Side-chain swaps in a minibinder against a Pseudomonas XAC2610-related protein

The target, an XAC2610-related protein from Pseudomonas (possibly a single domain of it): MRYILPLFAILYLPKTLPTEQYTSDEKHSKPYNCTGKLKNKIETLLENLSDNEKIECTDINFDGQPEIIIRHPPSGQTQMSSVFIFNEKSKSFIKNEEISNIPCLEIDEKNKRISGTCFSSSNCDTWSEEYKFNKEEKLEITAMKGTYCDPSTGDTYSYFEKYNDGKISERKVAPIVKKD

The starting 64-residue minibinder: MSKYEEIYEIVKKHKDDKSLLEIFRIVRKKFPKMEPLRIGNLVQMFFTYDEEEAEKAIKELEKQ

Backbone model:
Amino acid sequence: MRYILPLFAILYLPKTLPTEQYTSDEKHSKPYNCTGKLKNKIETLLENLSDNEKIECTDINFDGQPEIIIRHPPSGQTQMSSVFIFNEKSKSFIKNEEISNIPCLEIDEKNKRISGTCFSSSNCDTWSEEYKFNKEEKLEITAMKGTYCDPSTGDTYSYFEKYNDGKISERKVAPIVKKD
Amino acid sequence: MSKYEEIYEIVKKHKDDKSLLEIFRIVRKKFPKMEPLRIGNLVQMFFTYDEEEAEKAIKELEKQ
Repeated sequence: MRYILPLFAILYLPKTLPTEQYTSDEKHSKPYNCTGKLKNKIETLLENLSDNEKIECTDINFDGQPEIIIRHPPSGQTQMSSVFIFNEKSKSFIKNEEISNIPCLEIDEKNKRISGTCFSSSNCDTWSEEYKFNKEEKLEITAMKGTYCDPSTGDTYSYFEKYNDGKISERKVAPIVKKD
Repeated sequence: MSKYEEIYEIVKKHKDDKSLLEIFRIVRKKFPKMEPLRIGNLVQMFFTYDEEEAEKAIKELEKQ
């Protein structure tokens, strides 16, 4: 958010902003947030945001430091994101390509999981990638799920892969039973 | 060779030694402008299909 740009430089006191919005941001109980603490470190990212992009901050890897997520406008039914992780050596946010390549990115902070779940409007085509952090705090694929429809018959199938230690442990394909 | 035929050949080449997700990522690199959900649909379908099924599906896809 850039409502602080002012002119508030000095004289600025948060008090001239809608109290609930600004107070909430400053008194947020999370171990981190996108305002205040990170503003100088993300200024270039903020300045380069297009009107259709949103910025979010979330502790994706649970290290107590926020990651930066830039949500791009959807292309068709897929929304891509760019994820930046703070690098202590360079003192800057560096794009993480692995996480940024997850389509339809979703973060479950409570369960420490990351997924990418895309749906078509017809419910015919779906794709989901599910991840957890392993004991070495590295991102590890746990499942791939999806559905597809045969374009010649219209029949619908579900597909599932489960992974253990990054390798396939189970694979299933099954028709979706039509209701009577 | 159509894009659907190219994708089928990629899936066929790798299905015996790569996961569906690995194949999905290979196809995404080759067709970066194609929507990821569309690629996911094609990879799932072609992973399962024999050549006759794939040929029929490709012909139908090419009509669209």

The site spans target strands bearing Trp127, Glu129, Tyr131, Met144, Tyr148, Tyr159 and Glu161, along with Asn101 and loops around Thr78, Asp125 and Pro151. The binder meets it mainly with helices 2 and 3. Below, residues numbered up to 64 are the binder's, and all higher numbers are the target's.

Every structure here is computed, as is every verdict on whether binding rises, falls or holds; none is measured. Each variant is compared with the parent sequence, the top-ranked design at that point.

1. Binder Arg25, in helix 2, hydrogen-bonds to target Tyr131, while Glu35, in a loop, lies against Gly76 to Thr78 and hydrogen-bonds to that stretch. What does R25Q/E35K do? Result: The variant ranks far worse. Gln25 finds no lasting partner, and Lys35 only grazes Ser75 and Gly76. Lysine cannot accept hydrogen bonds as a carboxylate does, a plausible cause, though either swap could be responsible.

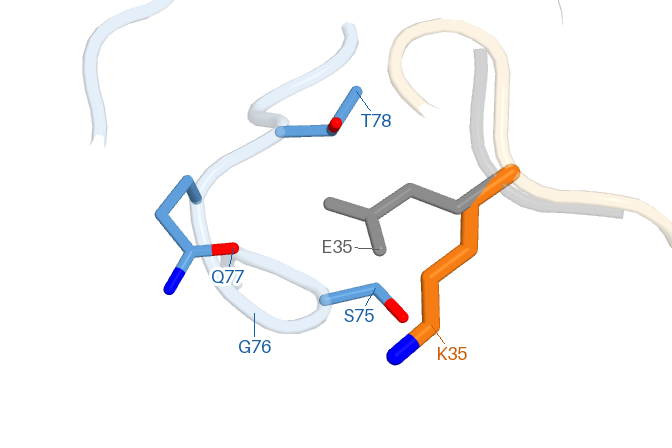
E35K beside target Ser75 to Thr78, with the old side chain gray, the new one orange and target residues blue. Only one of the repeated predictions is pictured each time, with dashes for its possible hydrogen bonds; the description keeps to bonds found in a majority of the models.

2. Asn41, in helix 3, rests against target Asp125, and Ala57, in helix 4, against Pro151. How does N41S/A57L fare? Result: The predicted effect is positive, and this becomes the parent sequence. Ser41 hydrogen-bonds to Asp125 and the Thr147 backbone, while Leu57 stays on Pro151. Nearby, Arg38 gains a salt bridge to Asp125 and Gly40 a backbone hydrogen bond to Tyr159. A compact hydroxyl may seat helix 3 better, but the larger leucine may also contribute.

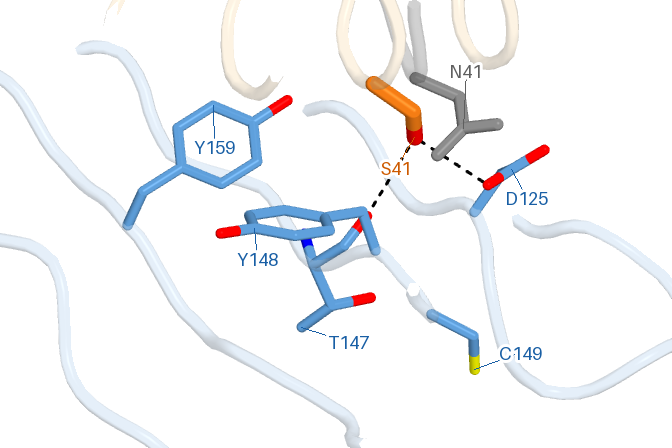
N41S with target Asp125, Thr147 and Tyr148.

3. Arg28, in helix 2, hydrogen-bonds to the backbone of target Asn101 and touches Pro103; Thr48, in helix 3, now has no consistent partner. What follows from R28K/T48L? Result: This pair ranks far worse. Leu48 reaches Val173, but Lys28 holds nothing steadily, and the Arg38 salt bridge disappears. The new hydrophobic contact seems not to make up for the lost polar ones.

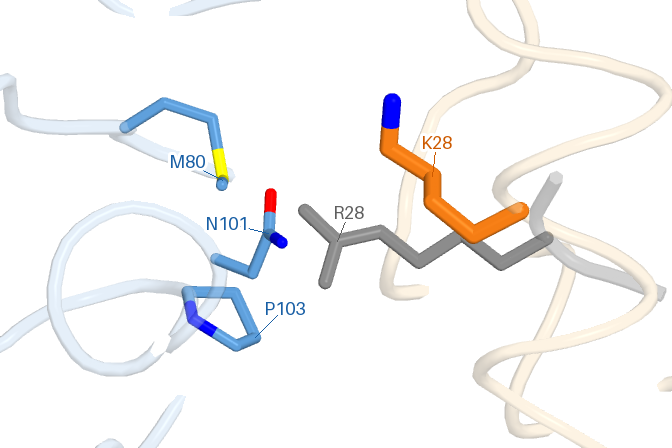
R28K with target Met80, Asn101 and Pro103.

4. Pro36, at the start of helix 3, sits against target Thr78 and Pro103. What happens with P36R? Result: The predicted effect is strongly negative. Arg36 touches Thr78 and Met80 but leaves Pro103, and Arg28 loses both Asn101 and Pro103. Proline's compact, rigid ring probably shapes this corner in a way a long, flexible chain cannot.

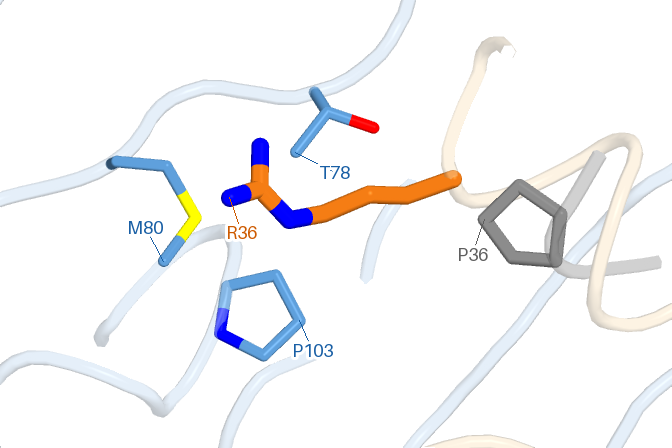
P36R with target Thr78, Met80 and Pro103.

5. Ser41 hydrogen-bonds to target Asp125 and the Thr147 backbone. Where does S41G land? Result: It ranks worse. Gly41 merely brushes Asp125 and Tyr148, and the hydrogen bonds go with the hydroxyl. Smallness alone is apparently not enough, and glycine may also loosen the helix.

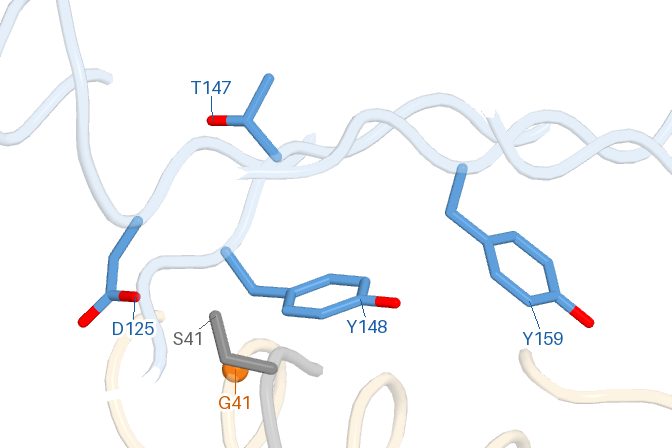
S41G with target Asp125, Thr147 and Tyr148.

6. Phe24, in helix 2, lies against target Trp127. What comes of F24L? Result: The variant ranks far worse. Leu24 still meets Trp127, but Leu21 loses that contact and Leu20 loses its backbone hydrogen bond to Glu161. A broad aromatic ring probably fits the tryptophan and positions helix 2 better than a branched aliphatic chain.

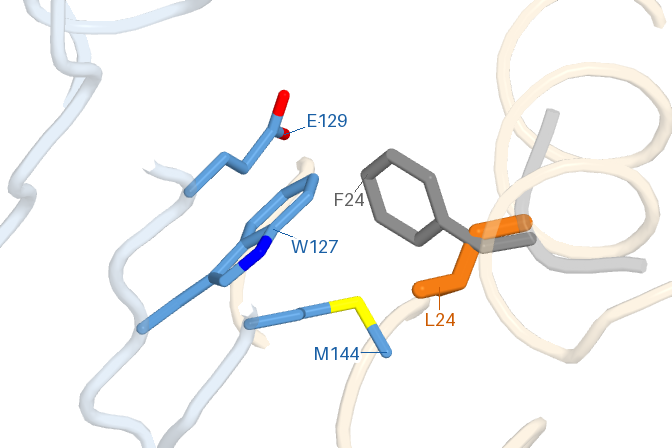
F24L with target Trp127, Glu129 and Met144.

7. Gly40, in helix 3, hydrogen-bonds through its backbone to target Tyr159. What is the effect of G40W? Result: It is predicted to be strongly negative, and the complex cannot be modelled with confidence. There are no reliable new contacts to read, but an indole likely needs more room than exists where the helix passes so close to the target.

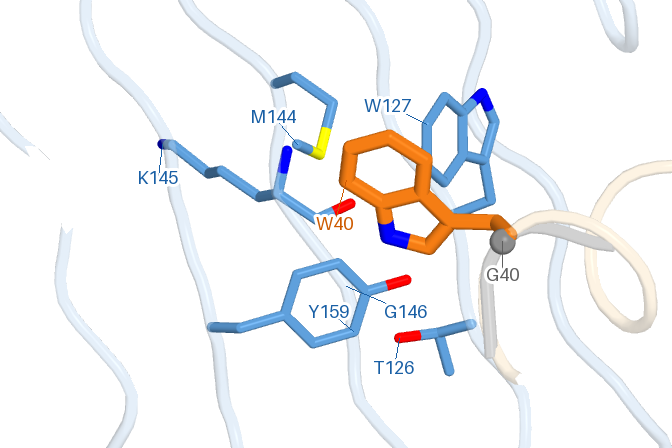
G40W laid onto the parent's pose, near target Trp127, Met144 and Tyr159.

8. Arg28 contacts the target's Asn101 backbone and Pro103. How does R28Q compare? Result: The ranking is about level, and the parent sequence stays. Gln28 gives up Pro103 but keeps the hydrogen bond to the Asn101 backbone. That bond, which an amide can also donate, appears to matter more than positive charge.

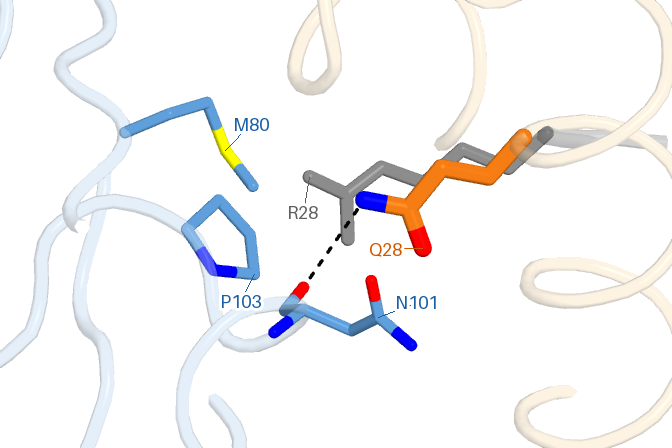
R28Q with target Met80, Asn101 and Pro103.

9. Leu20, in helix 2, touches target Met144 and Glu161 and hydrogen-bonds to the latter through its backbone; Arg25 bonds to Tyr131. What does L20E/R25K bring? Result: It ranks far worse, with no trustworthy placement of the binder. A carboxylate beside Met144 and acidic Glu161 would plausibly be unwelcome, and lysine may miss Tyr131, but the two effects cannot be separated.

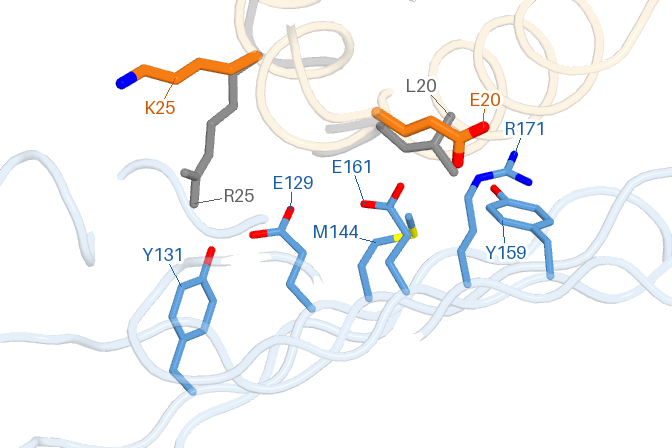
L20E/R25K laid onto the parent's pose, near target Tyr131, Met144 and Glu161.

10. Phe24 lies against target Trp127, and Arg38, in helix 3, forms a salt bridge with Asp125. What about F24L/R38Y? Result: The predicted effect is strongly negative. Leu24 stays on Trp127, uncharged Tyr38 scarcely reaches Asp125, and Arg28 loses its bond to Asn101. Since F24L alone already ranks far worse, the cost of losing the salt bridge remains unknown.

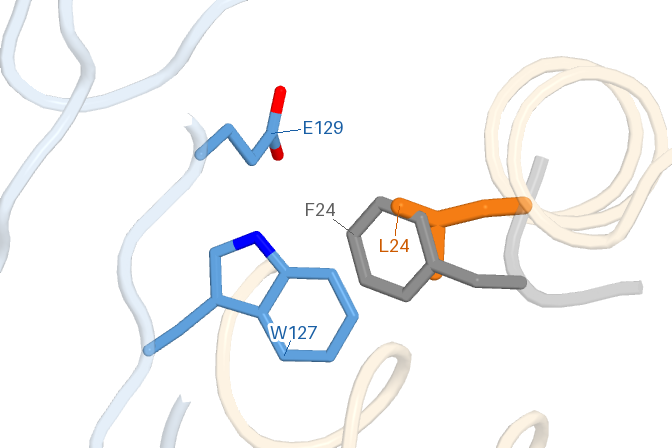
F24L with target Trp127 and Glu129.

11. Arg28 engages target Asn101 and Pro103, while Glu60, in helix 4, touches Pro151. How does R28F/E60D rank? Result: Worse than the parent sequence. Phe28 lies against Met80 instead, and the shorter Asp60 has no stable contact. Phenylalanine's side chain cannot hydrogen-bond to Asn101, a likely cost, although the second swap may share in the drop.

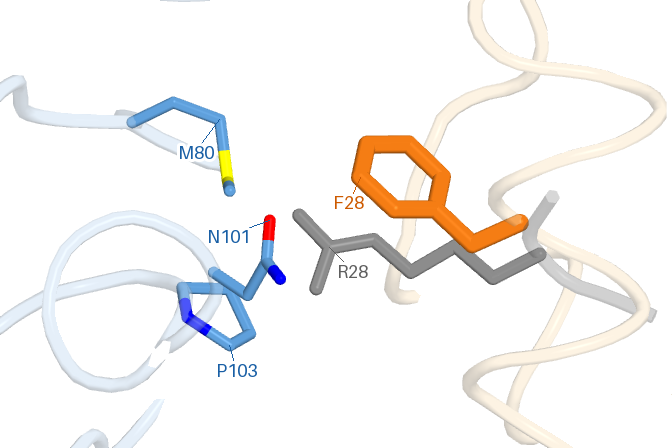
R28F with target Met80, Asn101 and Pro103.

12. Again Arg28 starts against the target's Asn101 backbone and Pro103. What does R28K do by itself? Result: It ranks far worse. Lys28 makes only a glancing contact with Met80, and Glu35 loses part of its hold on the Gly76 to Thr78 loop. This swap could thus account for the drop in variant 3. Lysine keeps the charge and loses the Asn101 bond, whereas glutamine does the reverse, so hydrogen-bond geometry seems to count for more.

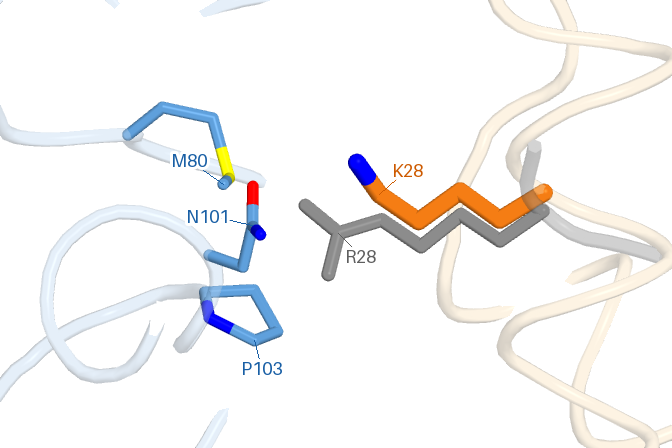
R28K alone, with target Met80, Asn101 and Pro103.

13. Leu21, in helix 2, touches target Trp127, Glu129 and Ile141, and Glu60 touches Pro151. Where does L21Y/E60D fall? Result: The predicted effect is roughly neutral, so neither swap is kept. Tyr21 meets Ile141, Met144 and Tyr163 and hydrogen-bonds to Tyr131 and, through its backbone, Tyr163. Arg25 loses its own bond to Tyr131, and Asp60 hardly reaches Pro151. There seems to be room for a ring here, with gains and losses perhaps cancelling.

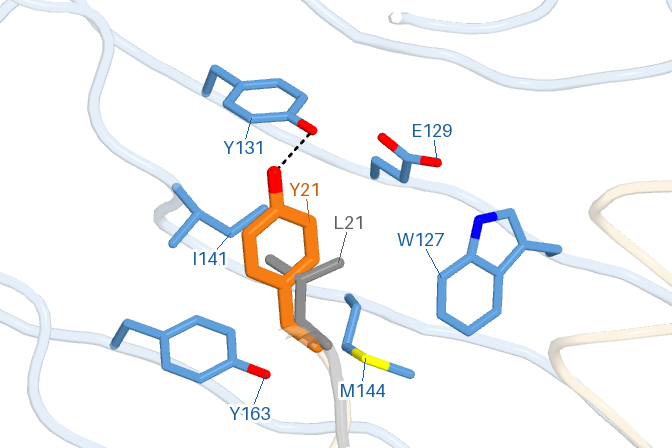
L21Y with target Tyr131, Ile141, Met144 and Tyr163.

14. Leu20 lies against target Met144 and Glu161, with its backbone bonded to Glu161. What does L20V do? Result: The variant ranks better and becomes the parent sequence. Val20 keeps the same contacts, while Ser19 gains a hydrogen bond to Tyr163 and Leu21 reaches Met144. A shorter hydrophobic chain may let this end of the helix settle closer, but Arg28 and Glu35 lose some contacts, so the explanation is incomplete.

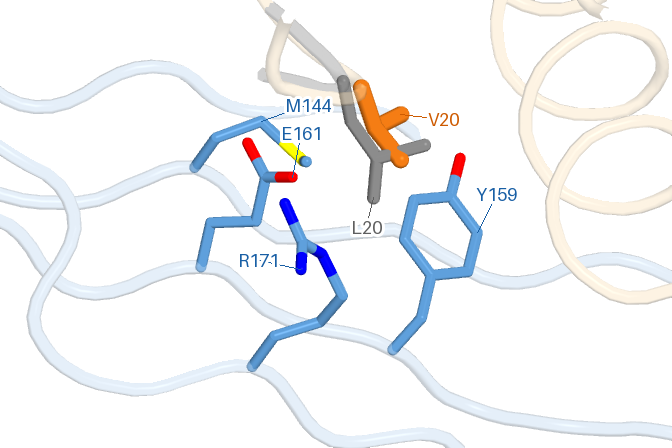
L20V with target Met144, Tyr159 and Glu161.

15. Ser19, in the loop before helix 2, hydrogen-bonds to target Tyr163; Leu37, in helix 3, nestles against Cys118, Asp125 and Thr126. How does S19Y/L37F fare? Result: The predicted effect is strongly negative. Tyr19 trades the hydrogen bond for contact with Tyr163 and Ile168, and Phe37 adds Gln77, Phe119 and Ser120. Leu21 loses a backbone bond to Glu161. Either ring might push the binder out of register, despite touching more of the target.

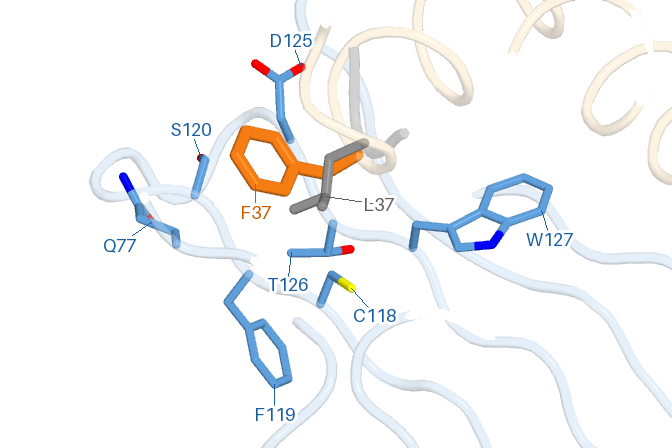
L37F with target Gln77, Cys118, Phe119, Ser120, Asp125 and Thr126.

16. Phe24 rests against target Trp127. What is the outcome of F24Y? Result: It ranks better, and the swap joins the parent sequence. Tyr24 lies against both Trp127 and Glu129 and hydrogen-bonds to them, while Arg28 gains a further bond to Asn101. Tyrosine keeps the ring that leucine lacks, and its hydroxyl probably helps by satisfying polar groups at the ring's edge.

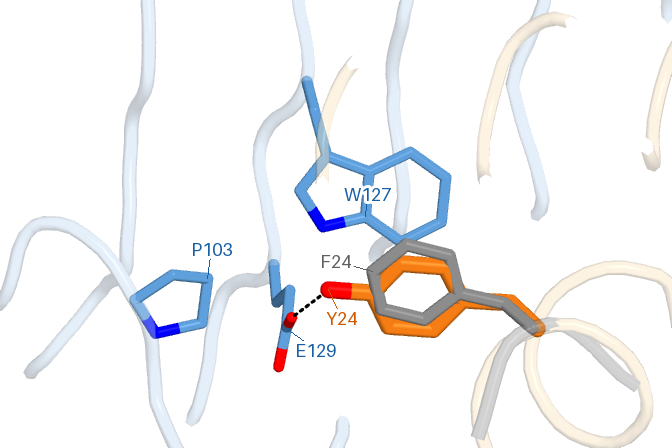
F24Y with target Pro103, Trp127 and Glu129.

17. Glu35 touches target Gly76 and Gln77 and hydrogen-bonds to the Gln77 backbone and Thr78; Gly40 bonds through its backbone to Tyr159. What follows from E35R/G40E? Result: The variant ranks far worse. Arg35 only skims Gln77. Glu40 meets Trp127 and hydrogen-bonds to Tyr159, but Val20 loses Met144 and its backbone bond to Glu161. Charge reversal at 35 and crowding at 40 are both plausible causes.

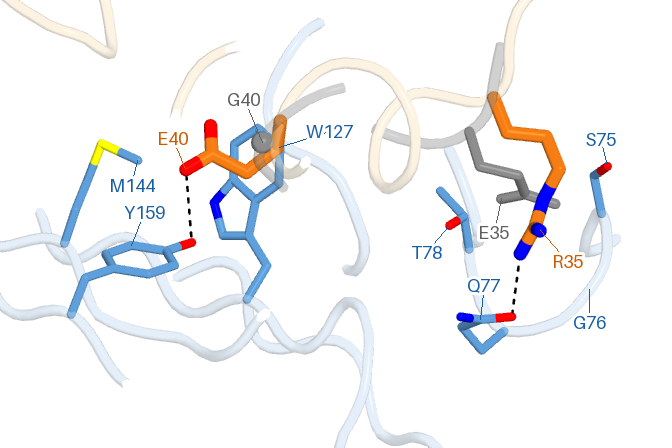
E35R/G40E with target Gly76 to Thr78, Trp127 and Tyr159.

The best design overall is variant 16, carrying L20V/F24Y/N41S/A57L. It ranks far better than the start, and its interface is predicted with confidence.

Its sequence: MSKYEEIYEIVKKHKDDKSVLEIYRIVRKKFPKMEPLRIGSLVQMFFTYDEEEAEKLIKELEKQ

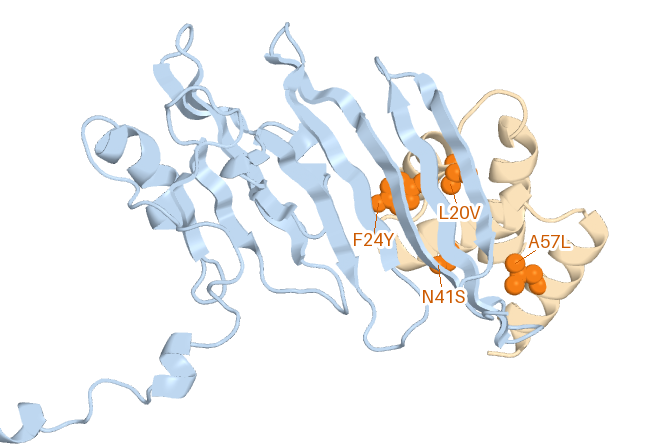
The final complex, with the target pale blue, the binder pale orange and side chains that differ from the start as orange spheres.

What does this target want from a binder? On helix 2, the predictions favor a compact hydrophobic valine at 20 against target Met144 and Glu161, and an aromatic ring at 24, best as tyrosine bonding to Trp127 and Glu129. Position 28 calls for a donor that reaches the Asn101 backbone, either arginine or glutamine. On helix 3, they favor proline at 36 against Thr78 and Pro103, glycine at 40 beside Tyr159, and serine at 41 bonding to Asp125 and Thr147.

Binder Ser19, Arg25, Glu35, Leu37 and Arg38 also look worth keeping, and Leu57 remains against target Pro151, though none of these positions is changed in isolation. Position 21 appears to accept leucine or tyrosine.

The predictions argue against leucine at 24, lysine at 28, arginine at 36, tryptophan at 40 and glycine at 41. Paired swaps also caution against an acid at 20, a positive charge at 35, and rings at 19 and 37 together. Overall, they favor close fit and well-placed hydrogen bonds over added bulk.